The target is a BD-FAE-like domain-containing protein from Bacillota, and the sequence shown may be just one domain of it. Its site combines a beta strand, a neighbouring helix and the loops around them.

Target sequence: MIYKKVEIKVEGYQETADLYTYILDNSVEMRPDRKRPVIVICPGGGYTMTSDREAEPIAMQYLARGYHAVILRYSVAPARYPLALLQLAKSVAYLREHAEEFHIDTAKIILQGFSAGAHLAASLGVFWKKKFISEVLHTETEMVRPNGMILSYPVISSGKFAHTGSFEALLGADSSDPEKRKKQSLEFQVTTDTPPTFLWHTVTDDCVPVENSLLFFEALHKYKVPVELHLYPTGVHGLSLANEETSHEDGGCIQPECQSWMELACTWIRNL

Starting binder, a 69-residue minibinder: DPFLLDDQAAIVIHLPDGEAIYFRGYLAYMEDGNLFLYDADDDDDDDDDDYVSLRRRPNGTWVIERRRR

Here is the predicted structure of the unmutated complex.
Amino acid sequence: MIYKKVEIKVEGYQETADLYTYILDNSVEMRPDRKRPVIVICPGGGYTMTSDREAEPIAMQYLARGYHAVILRYSVAPARYPLALLQLAKSVAYLREHAEEFHIDTAKIILQGFSAGAHLAASLGVFWKKKFISEVLHTETEMVRPNGMILSYPVISSGKFAHTGSFEALLGADSSDPEKRKKQSLEFQVTTDTPPTFLWHTVTDDCVPVENSLLFFEALHKYKVPVELHLYPTGVHGLSLANEETSHEDGGCIQPECQSWMELACTWIRNL
Amino acid sequence: DPFLLDDQAAIVIHLPDGEAIYFRGYLAYMEDGNLFLYDADDDDDDDDDDYVSLRRRPNGTWVIERRRR
Repeated sequence: MIYKKVEIKVEGYQETADLYTYILDNSVEMRPDRKRPVIVICPGGGYTMTSDREAEPIAMQYLARGYHAVILRYSVAPARYPLALLQLAKSVAYLREHAEEFHIDTAKIILQGFSAGAHLAASLGVFWKKKFISEVLHTETEMVRPNGMILSYPVISSGKFAHTGSFEALLGADSSDPEKRKKQSLEFQVTTDTPPTFLWHTVTDDCVPVENSLLFFEALHKYKVPVELHLYPTGVHGLSLANEETSHEDGGCIQPECQSWMELACTWIRNL
Repeated sequence: DPFLLDDQAAIVIHLPDGEAIYFRGYLAYMEDGNLFLYDADDDDDDDDDDYVSLRRRPNGTWVIERRRR
């Protein structure tokens, strides 16, 4: 396994991110030339932190299923838009630059985001072709292209159903500017170039309303982007694996009926 | 704002007992936090055609209602 911490530095910014790699080895006994999908994990945390509950436990699940995994500890407040997006884009470019060494299937670089980390993942999904990203990173737009995204209880909309704290953290003072805030409402940013998307959400999420996923689903469908939405009737926000591995100390965030999302997401990846 | 779930789009409802209900080829509509799913392939012009509604109760749970003739 190539397990290392890679510093992600974007020209013009002092703040850095850390990309933790979990790159599986090939074996001459099995398939020496195998190429694998890579899952780029963006933990949640309202753009104020990156949650451990949505990091290494998630990577271990993907590794067990034969995928490479990487975890991006992106910059959060007081760092502001667009830094985290540029760090994610640069992480995808890094994986493409190392695809032969890492045995990555470059047609299956898949983003996995949780809560505000899903807003970050979806931001690259809708913005990857924008020139400001390729110009700041001094690379071709195709180098930062995600091939799919898996969005767990995502922050999407900056309107009626917003997780307001995420947009305040992301935008700082700009969160009061209607145009800048609307730009971060990702249901309005979907294009035909947005990658295939897997969404899951609980209906009883009282932190990030389920309408975030419904609005994004509607927008993806309008632009004929392949999309699959899984609704679970009950569960709190931030379930992660919904099992003991990712539970809080008091047993919070254990929800057996929601545990199926990980296997469903992996089935979805296989059918891409 | 109704929209058609074509063959590249799906809504899946997971029930507490582990059953999953797949909605493909349905016309989907949201109103007041409720989800309505109509069978878009039904060529019967009768107003009593099959539909599925997914309503949010005050406690946040979904109720699946199916109208049949």

The binder's second strand pairs with the target's strand through backbone hydrogen bonds to target Val227, Leu229 and Leu231, while its first strand lies against Phe217 and His221 on the target's helix. All structures and binding outcomes here are computed predictions, not measurements. Each step changes the binder and is compared with the parent, the best design up to then.

## Step 1: positions 5, 10 and 62

Would you expect L5D, A10I and W62F to loosen the binder's hold on the target?

Result: Yes, the predicted hold loosens, and the starting design remains the parent. In the parent, binder Leu5 rests on target Phe217, binder Ala10 joins the strand pairing, and binder Trp62 covers target Val203 and Pro233. The variant cannot be placed reliably, so contacts cannot explain the loss, though a charged aspartate seems a poor partner for a phenyl ring.

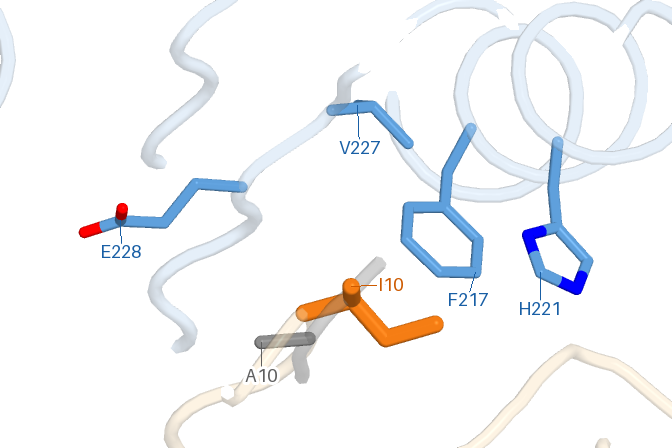
A10I is shown near target Phe217, His221, Val227 and Glu228, with the old side chain gray, the new one orange and target residues blue. The close-ups each come from a single predicted structure, whose polar contacts are dashed; the text follows the consensus of the predictions, so the two can differ.

## Step 2: positions 3, 60 and 62

What's the likely effect of F3T, G60F and W62V?

Result: Likely a loss in binding, so the changes are dropped. At binder position 3, threonine keeps the contact with target His221 but loses Phe217. Binder Phe60 reaches target Thr204 and Asp206, and binder Val62 still meets target Val203 and Pro233. Removing large rings at 3 and 62 may cost more nonpolar burial than the new ring recovers on a polar loop.

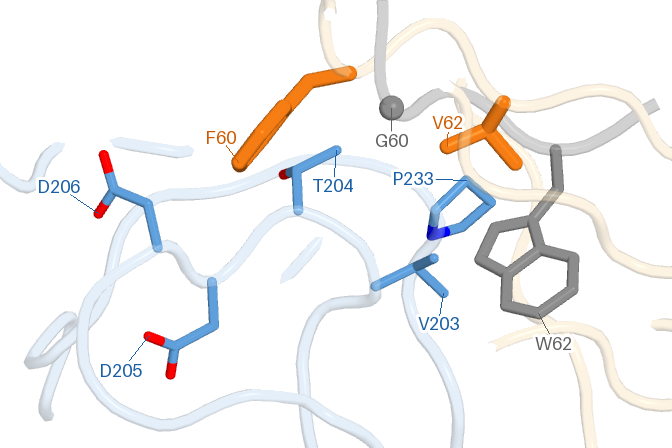
W62V and G60F are shown with target Val203, Thr204, Asp205, Asp206 and Pro233.

## Step 3: positions 8 and 27

Do Q8L and L27I weaken the predicted interaction?

Result: No, it is essentially unaffected in the model, and the parent stays. Binder Leu8 keeps glutamine's backbone bond to target Val227 and its contact with Pro226, and adds one with Lys224. Binder position 27 stays off the interface. The backbone bond needs no particular side chain, which may explain the tolerance.

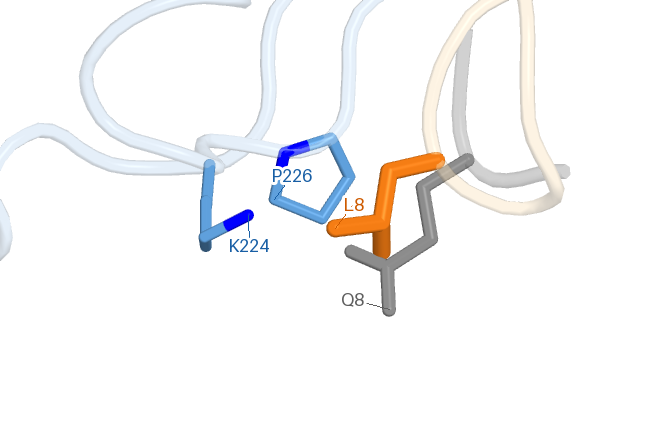
Q8L is shown with target Lys224 and Pro226.

## Step 4: positions 3, 6 and 14

Do F3T, D6L and H14V improve predicted binding?

Result: No, they make predicted binding much worse and are discarded. In the parent, binder His14 hydrogen-bonds to target His230, nestles against it and Tyr232, and pairs with the Leu231 backbone. Binder Asp6 only grazes target His221. The variant has no dependable placement, but losing the rings of binder His14 and Phe3 together is a plausible cause.

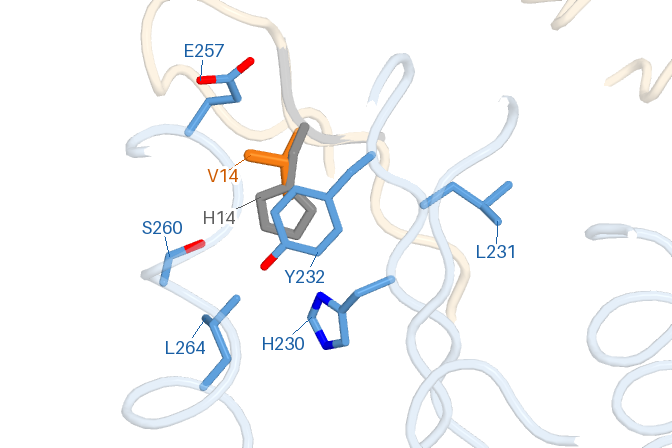
H14V is shown with target His230, Leu231, Tyr232, Glu257, Ser260 and Leu264.

## Step 5: positions 14 and 22

Would you expect H14Y and Y22F to loosen the hold?

Result: Yes, the modelled hold loosens, and neither is kept. Binder Tyr14 reproduces histidine's contacts, and binder Leu35 now meets target Leu214. On the binder's third strand, Phe22 loses tyrosine's faint touch on target His230 and Leu264. These small differences do not clearly explain the decline.

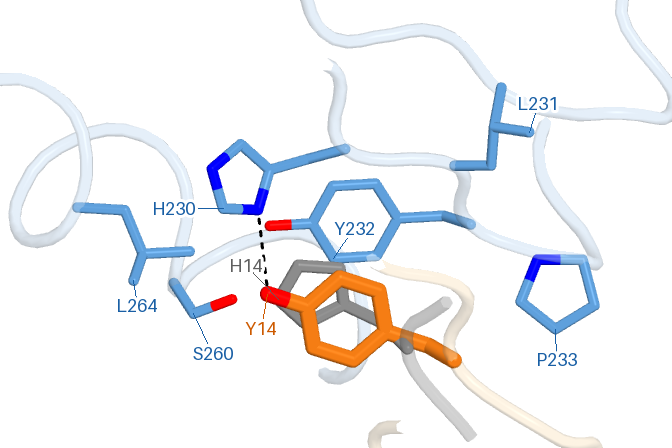
H14Y is shown with target His230, Leu231, Tyr232, Pro233, Ser260 and Leu264.

## Step 6: positions 10 and 22

What's the likely effect of A10D and Y22F?

Result: Likely a loss in binding, leaving the parent in place. Binder Asp10 preserves the backbone bonds to target Val227 and Leu229 but brings a negative charge close to Glu228. Repulsion may outweigh a new contact between binder Ala9 and target Phe217, although Y22F, shared with step 5, could also contribute.

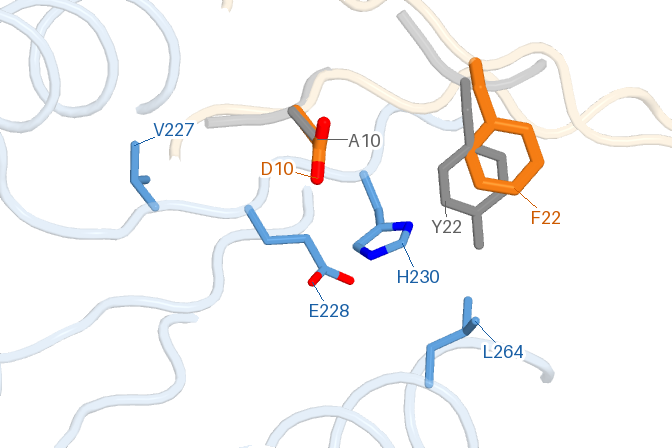
A10D and Y22F are shown with target Val227, Glu228, His230 and Leu264.

## Step 7: positions 1, 13 and 14

Do D1R, I13H and H14W weaken the predicted interaction?

Result: Yes, the predicted interaction weakens sharply, and all are dropped. Binder Asp1 has no lasting contact to lose, whereas binder Ile13 sits against target Leu231. With no trustworthy model of this complex, we can only suspect the more polar side chain at 13 or the bulkier ring at 14.

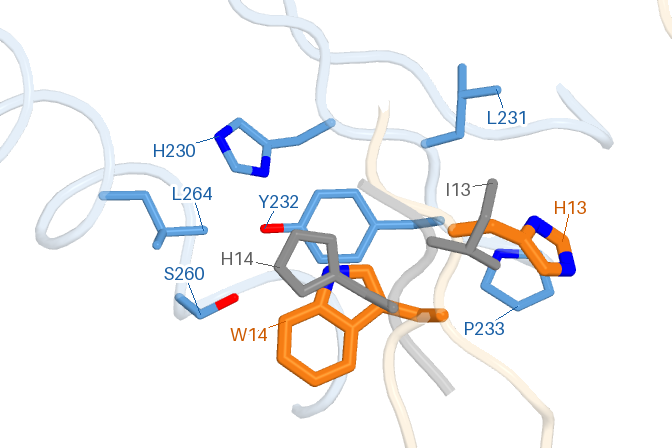
H14W and I13H are shown with target His230, Leu231, Tyr232, Pro233, Ser260 and Leu264.

## Step 8: positions 10, 22 and 56

Do A10S, Y22H and R56K improve predicted binding?

Result: Yes, predicted binding improves, and this variant becomes the parent. On the binder's sixth strand, Arg56 lay against target Val203; Lys56 instead forms a salt bridge with target Glu211, which binder Trp62 now also touches. Binder Ser10 keeps the strand pairing, and binder His22 makes no lasting contact. Binder Leu4 loses its backbone hydrogen bond to target His221, and binder Gln8 slips off target Pro226. The charge pair may drive the gain, but no change is tested alone.

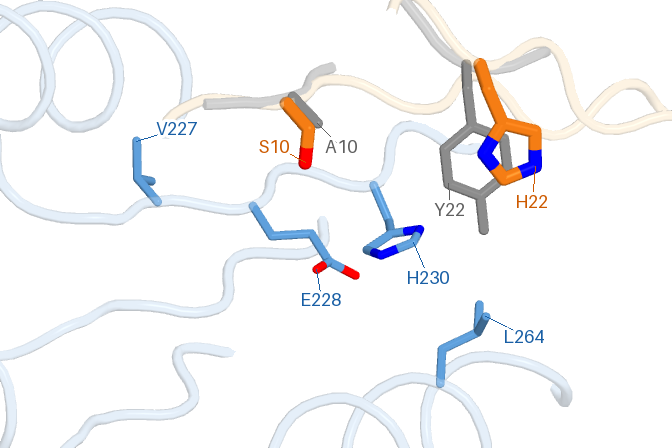
A10S and Y22H are shown with target Val227, Glu228, His230 and Leu264.

## Step 9: positions 11 and 56

Would you expect I11V and K56H to loosen the hold?

Result: Yes, the computed hold loosens, so the step 8 parent stays. Binder Val11 still meets target Phe217 and Leu229, with less bulk, and binder Leu35 gains target Leu214. Binder His56, shorter than lysine and mostly uncharged, loses the salt bridge to target Glu211. Either the lost bridge or the thinner packing could be responsible.

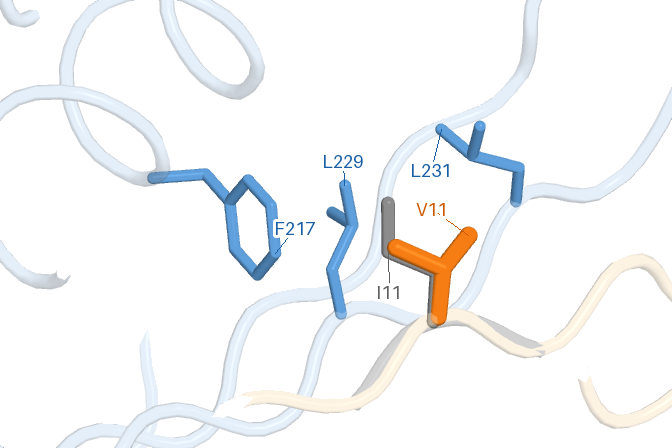
I11V is shown with target Phe217, Leu229 and Leu231.

## Step 10: positions 10 and 16

What's the likely effect of S10I and P16K?

Result: Likely a gain in binding, and this becomes the new parent. Binder Ile10 keeps serine's backbone bonds and adds side-chain contact with target Glu228. In a binder loop, Pro16 only brushed target Pro233 and Glu257, and Lys16 holds no contact. Isoleucine favors strands and covers more surface without adding charge, which may help, though P16K could matter too. Its presence here suggests that the trouble in step 1 came from the accompanying changes.

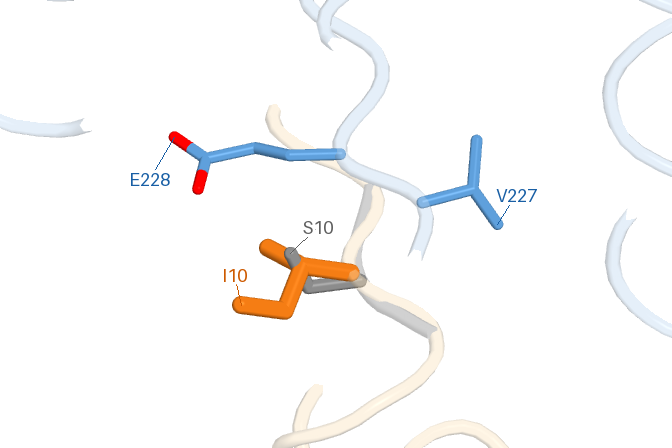
S10I is shown with target Val227 and Glu228.

## Step 11: positions 13 and 35

Do I13V and L35I weaken the predicted interaction?

Result: Yes, it weakens greatly in the model, and the step 10 parent stays. Binder Val13 still touches target Leu231, and Ile35, on the binder's fifth strand, meets target Leu214 more firmly than leucine did. The contacts do not explain so large a drop, although valine may fill the space beside target Leu231 less well.

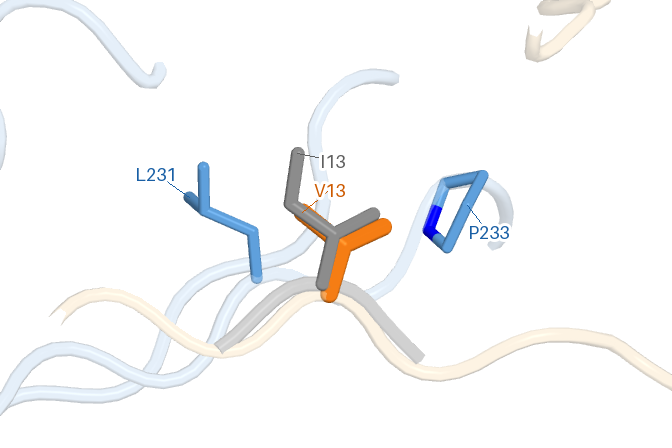
I13V is shown with target Leu231 and Pro233.

## Step 12: positions 5 and 8

Do L5D and Q8L improve predicted binding?

Result: No, predicted binding is much worse, and both are discarded. Binder Asp5 leaves target Phe217 and only skims His221 and Lys224, while binder Leu8 behaves as in step 3. Binder Ala9 gains target Phe217, but binder Phe3 loses it. Target Val203 also loses its contact with binder Leu54 and its hydrogen bond from binder Trp62. Since Q8L was tolerated earlier, putting a charge on this nonpolar patch is the likelier cause.

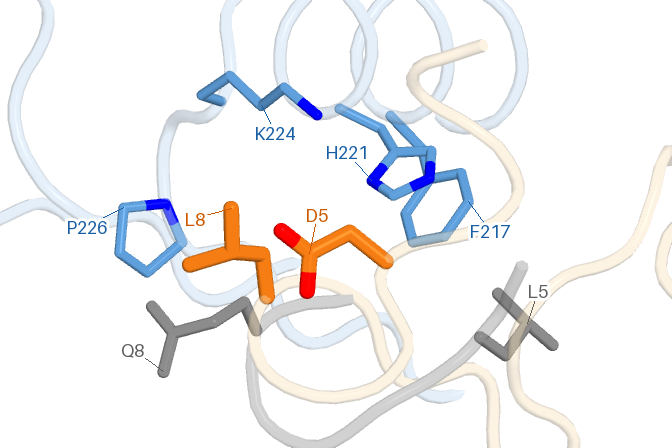
Q8L and L5D are shown with target Phe217, His221, Lys224 and Pro226.

## Step 13: positions 8, 13 and 27

Would you expect Q8L, I13V and L27I to loosen the hold?

Result: Yes, the predicted hold loosens greatly, and the parent is unchanged. Binder Leu8 keeps glutamine's contacts and binder Ile27 stays off the interface, but binder Val13 now scarcely reaches target Leu231. Q8L and L27I were neutral together in step 3, albeit on an earlier parent, so the evidence points to I13V and its missing methyl group.

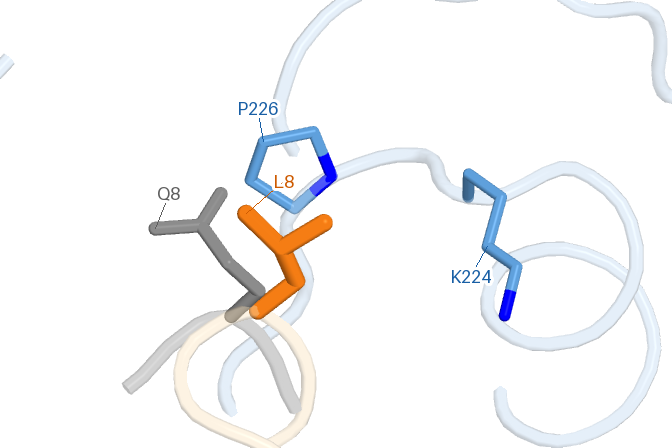
Q8L is shown with target Lys224 and Pro226.

## Step 14: positions 14, 15 and 33

What's the likely effect of H14F, L15I and G33L?

Result: Likely a large loss in binding, so none is kept. In the parent, binder Leu15 grazes target Pro233, and binder Gly33 grazes target Glu211 and Leu214. The variant's placement is too uncertain to give contacts. Phenylalanine has no side-chain group to hydrogen-bond with target His230, and replacing a glycine may strain the binder's loop.

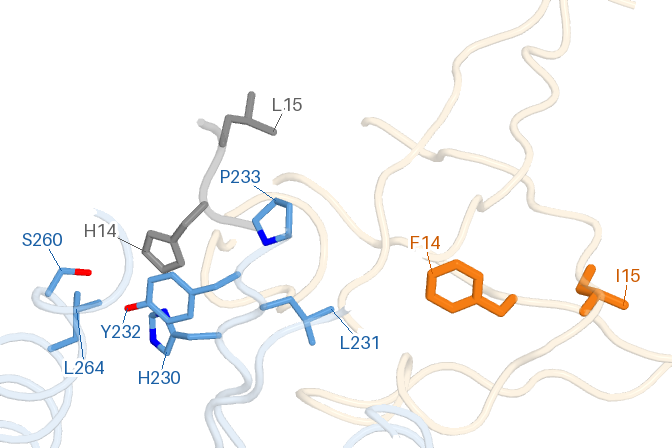
H14F and L15I are laid onto the parent's pose, with target His230, Leu231, Tyr232, Pro233, Ser260 and Leu264.

## Step 15: positions 5, 11 and 14

Do L5V, I11V and H14N weaken the predicted interaction?

Result: Yes, the modelled interaction is far weaker, and the parent stays. Binder Val5 falls short of target Phe217, and binder Val11 loses target Leu229. Binder Asn14 still hydrogen-bonds to target His230 but no longer lies against it. Binder Ala9 gains target Phe217 and binder Ile13 gains target Pro233, apparently too little to offset the smaller side chains.

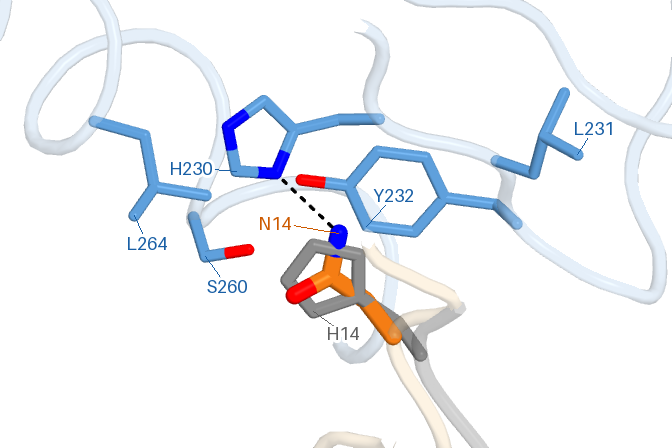
H14N is shown with target His230, Leu231, Tyr232, Ser260 and Leu264.

## Step 16: positions 13 and 22

Do I13V and H22R improve predicted binding?

Result: No, they make predicted binding worse and are dropped. Binder Arg22 forms a salt bridge with target Glu228, but binder Val13 again pulls back from target Leu231. Binder Leu4 and Leu5 gain target His221, and binder His14 gains side-chain contact with target Leu231. Meanwhile binder Met30 loses target Leu214 and Glu218, and binder Trp62 loses its bond to target Val203. The decline is milder than in the other I13V variants, so the bridge may partly compensate.

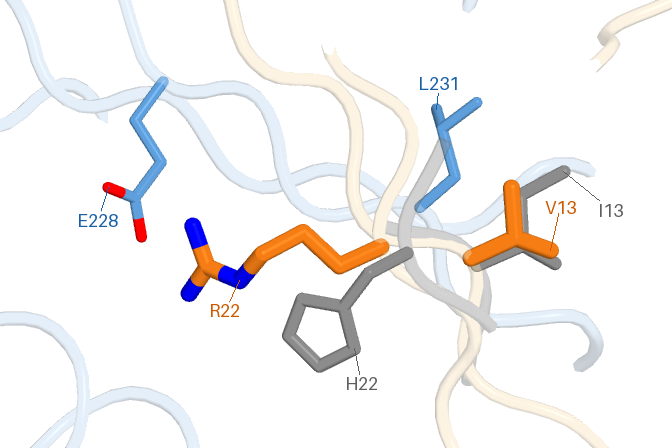
I13V and H22R are shown with target Glu228 and Leu231.

## The final design

The best design is the step 10 variant, carrying A10I, P16K, Y22H and R56K. It is predicted to bind far better than the start, with a confidently modelled interface.

Final sequence: DPFLLDDQAIIVIHLKDGEAIHFRGYLAYMEDGNLFLYDADDDDDDDDDDYVSLRKRPNGTWVIERRRR

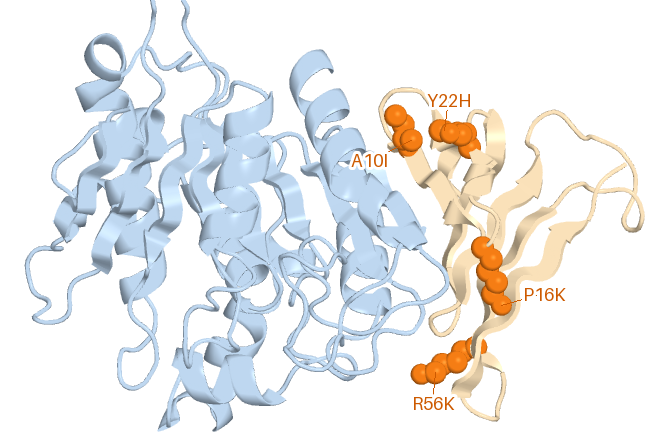
The whole final complex is shown with the target pale blue, the binder pale orange and the side chains that differ from the start as orange spheres.

## What this target wants

The predictions favor a strand, binder residues 8 to 14, paired with target Val227 to Leu231. Along it they favor isoleucine at 10 beside target Glu228, at 11 against target Phe217 and Leu229, and at 13 against target Leu231. At 14 they favor histidine, which offers target His230 both a ring and a hydrogen bond.

Around that strand, the preferred design keeps large nonpolar side chains: binder Phe3 and Leu5 on target Phe217, binder Met30 on target Leu214, and binder Trp62 on target Val203 and Val210. Binder Lys56 arrived with a predicted gain, but its salt bridge to target Glu211 is not among the final contacts, so its role is uncertain.

The predictions argue against aspartate at binder positions 5 and 10, smaller side chains at 3, 5, 11 and especially 13, and replacing binder His14. Because changes always came in groups, these preferences are inferred from recurring patterns.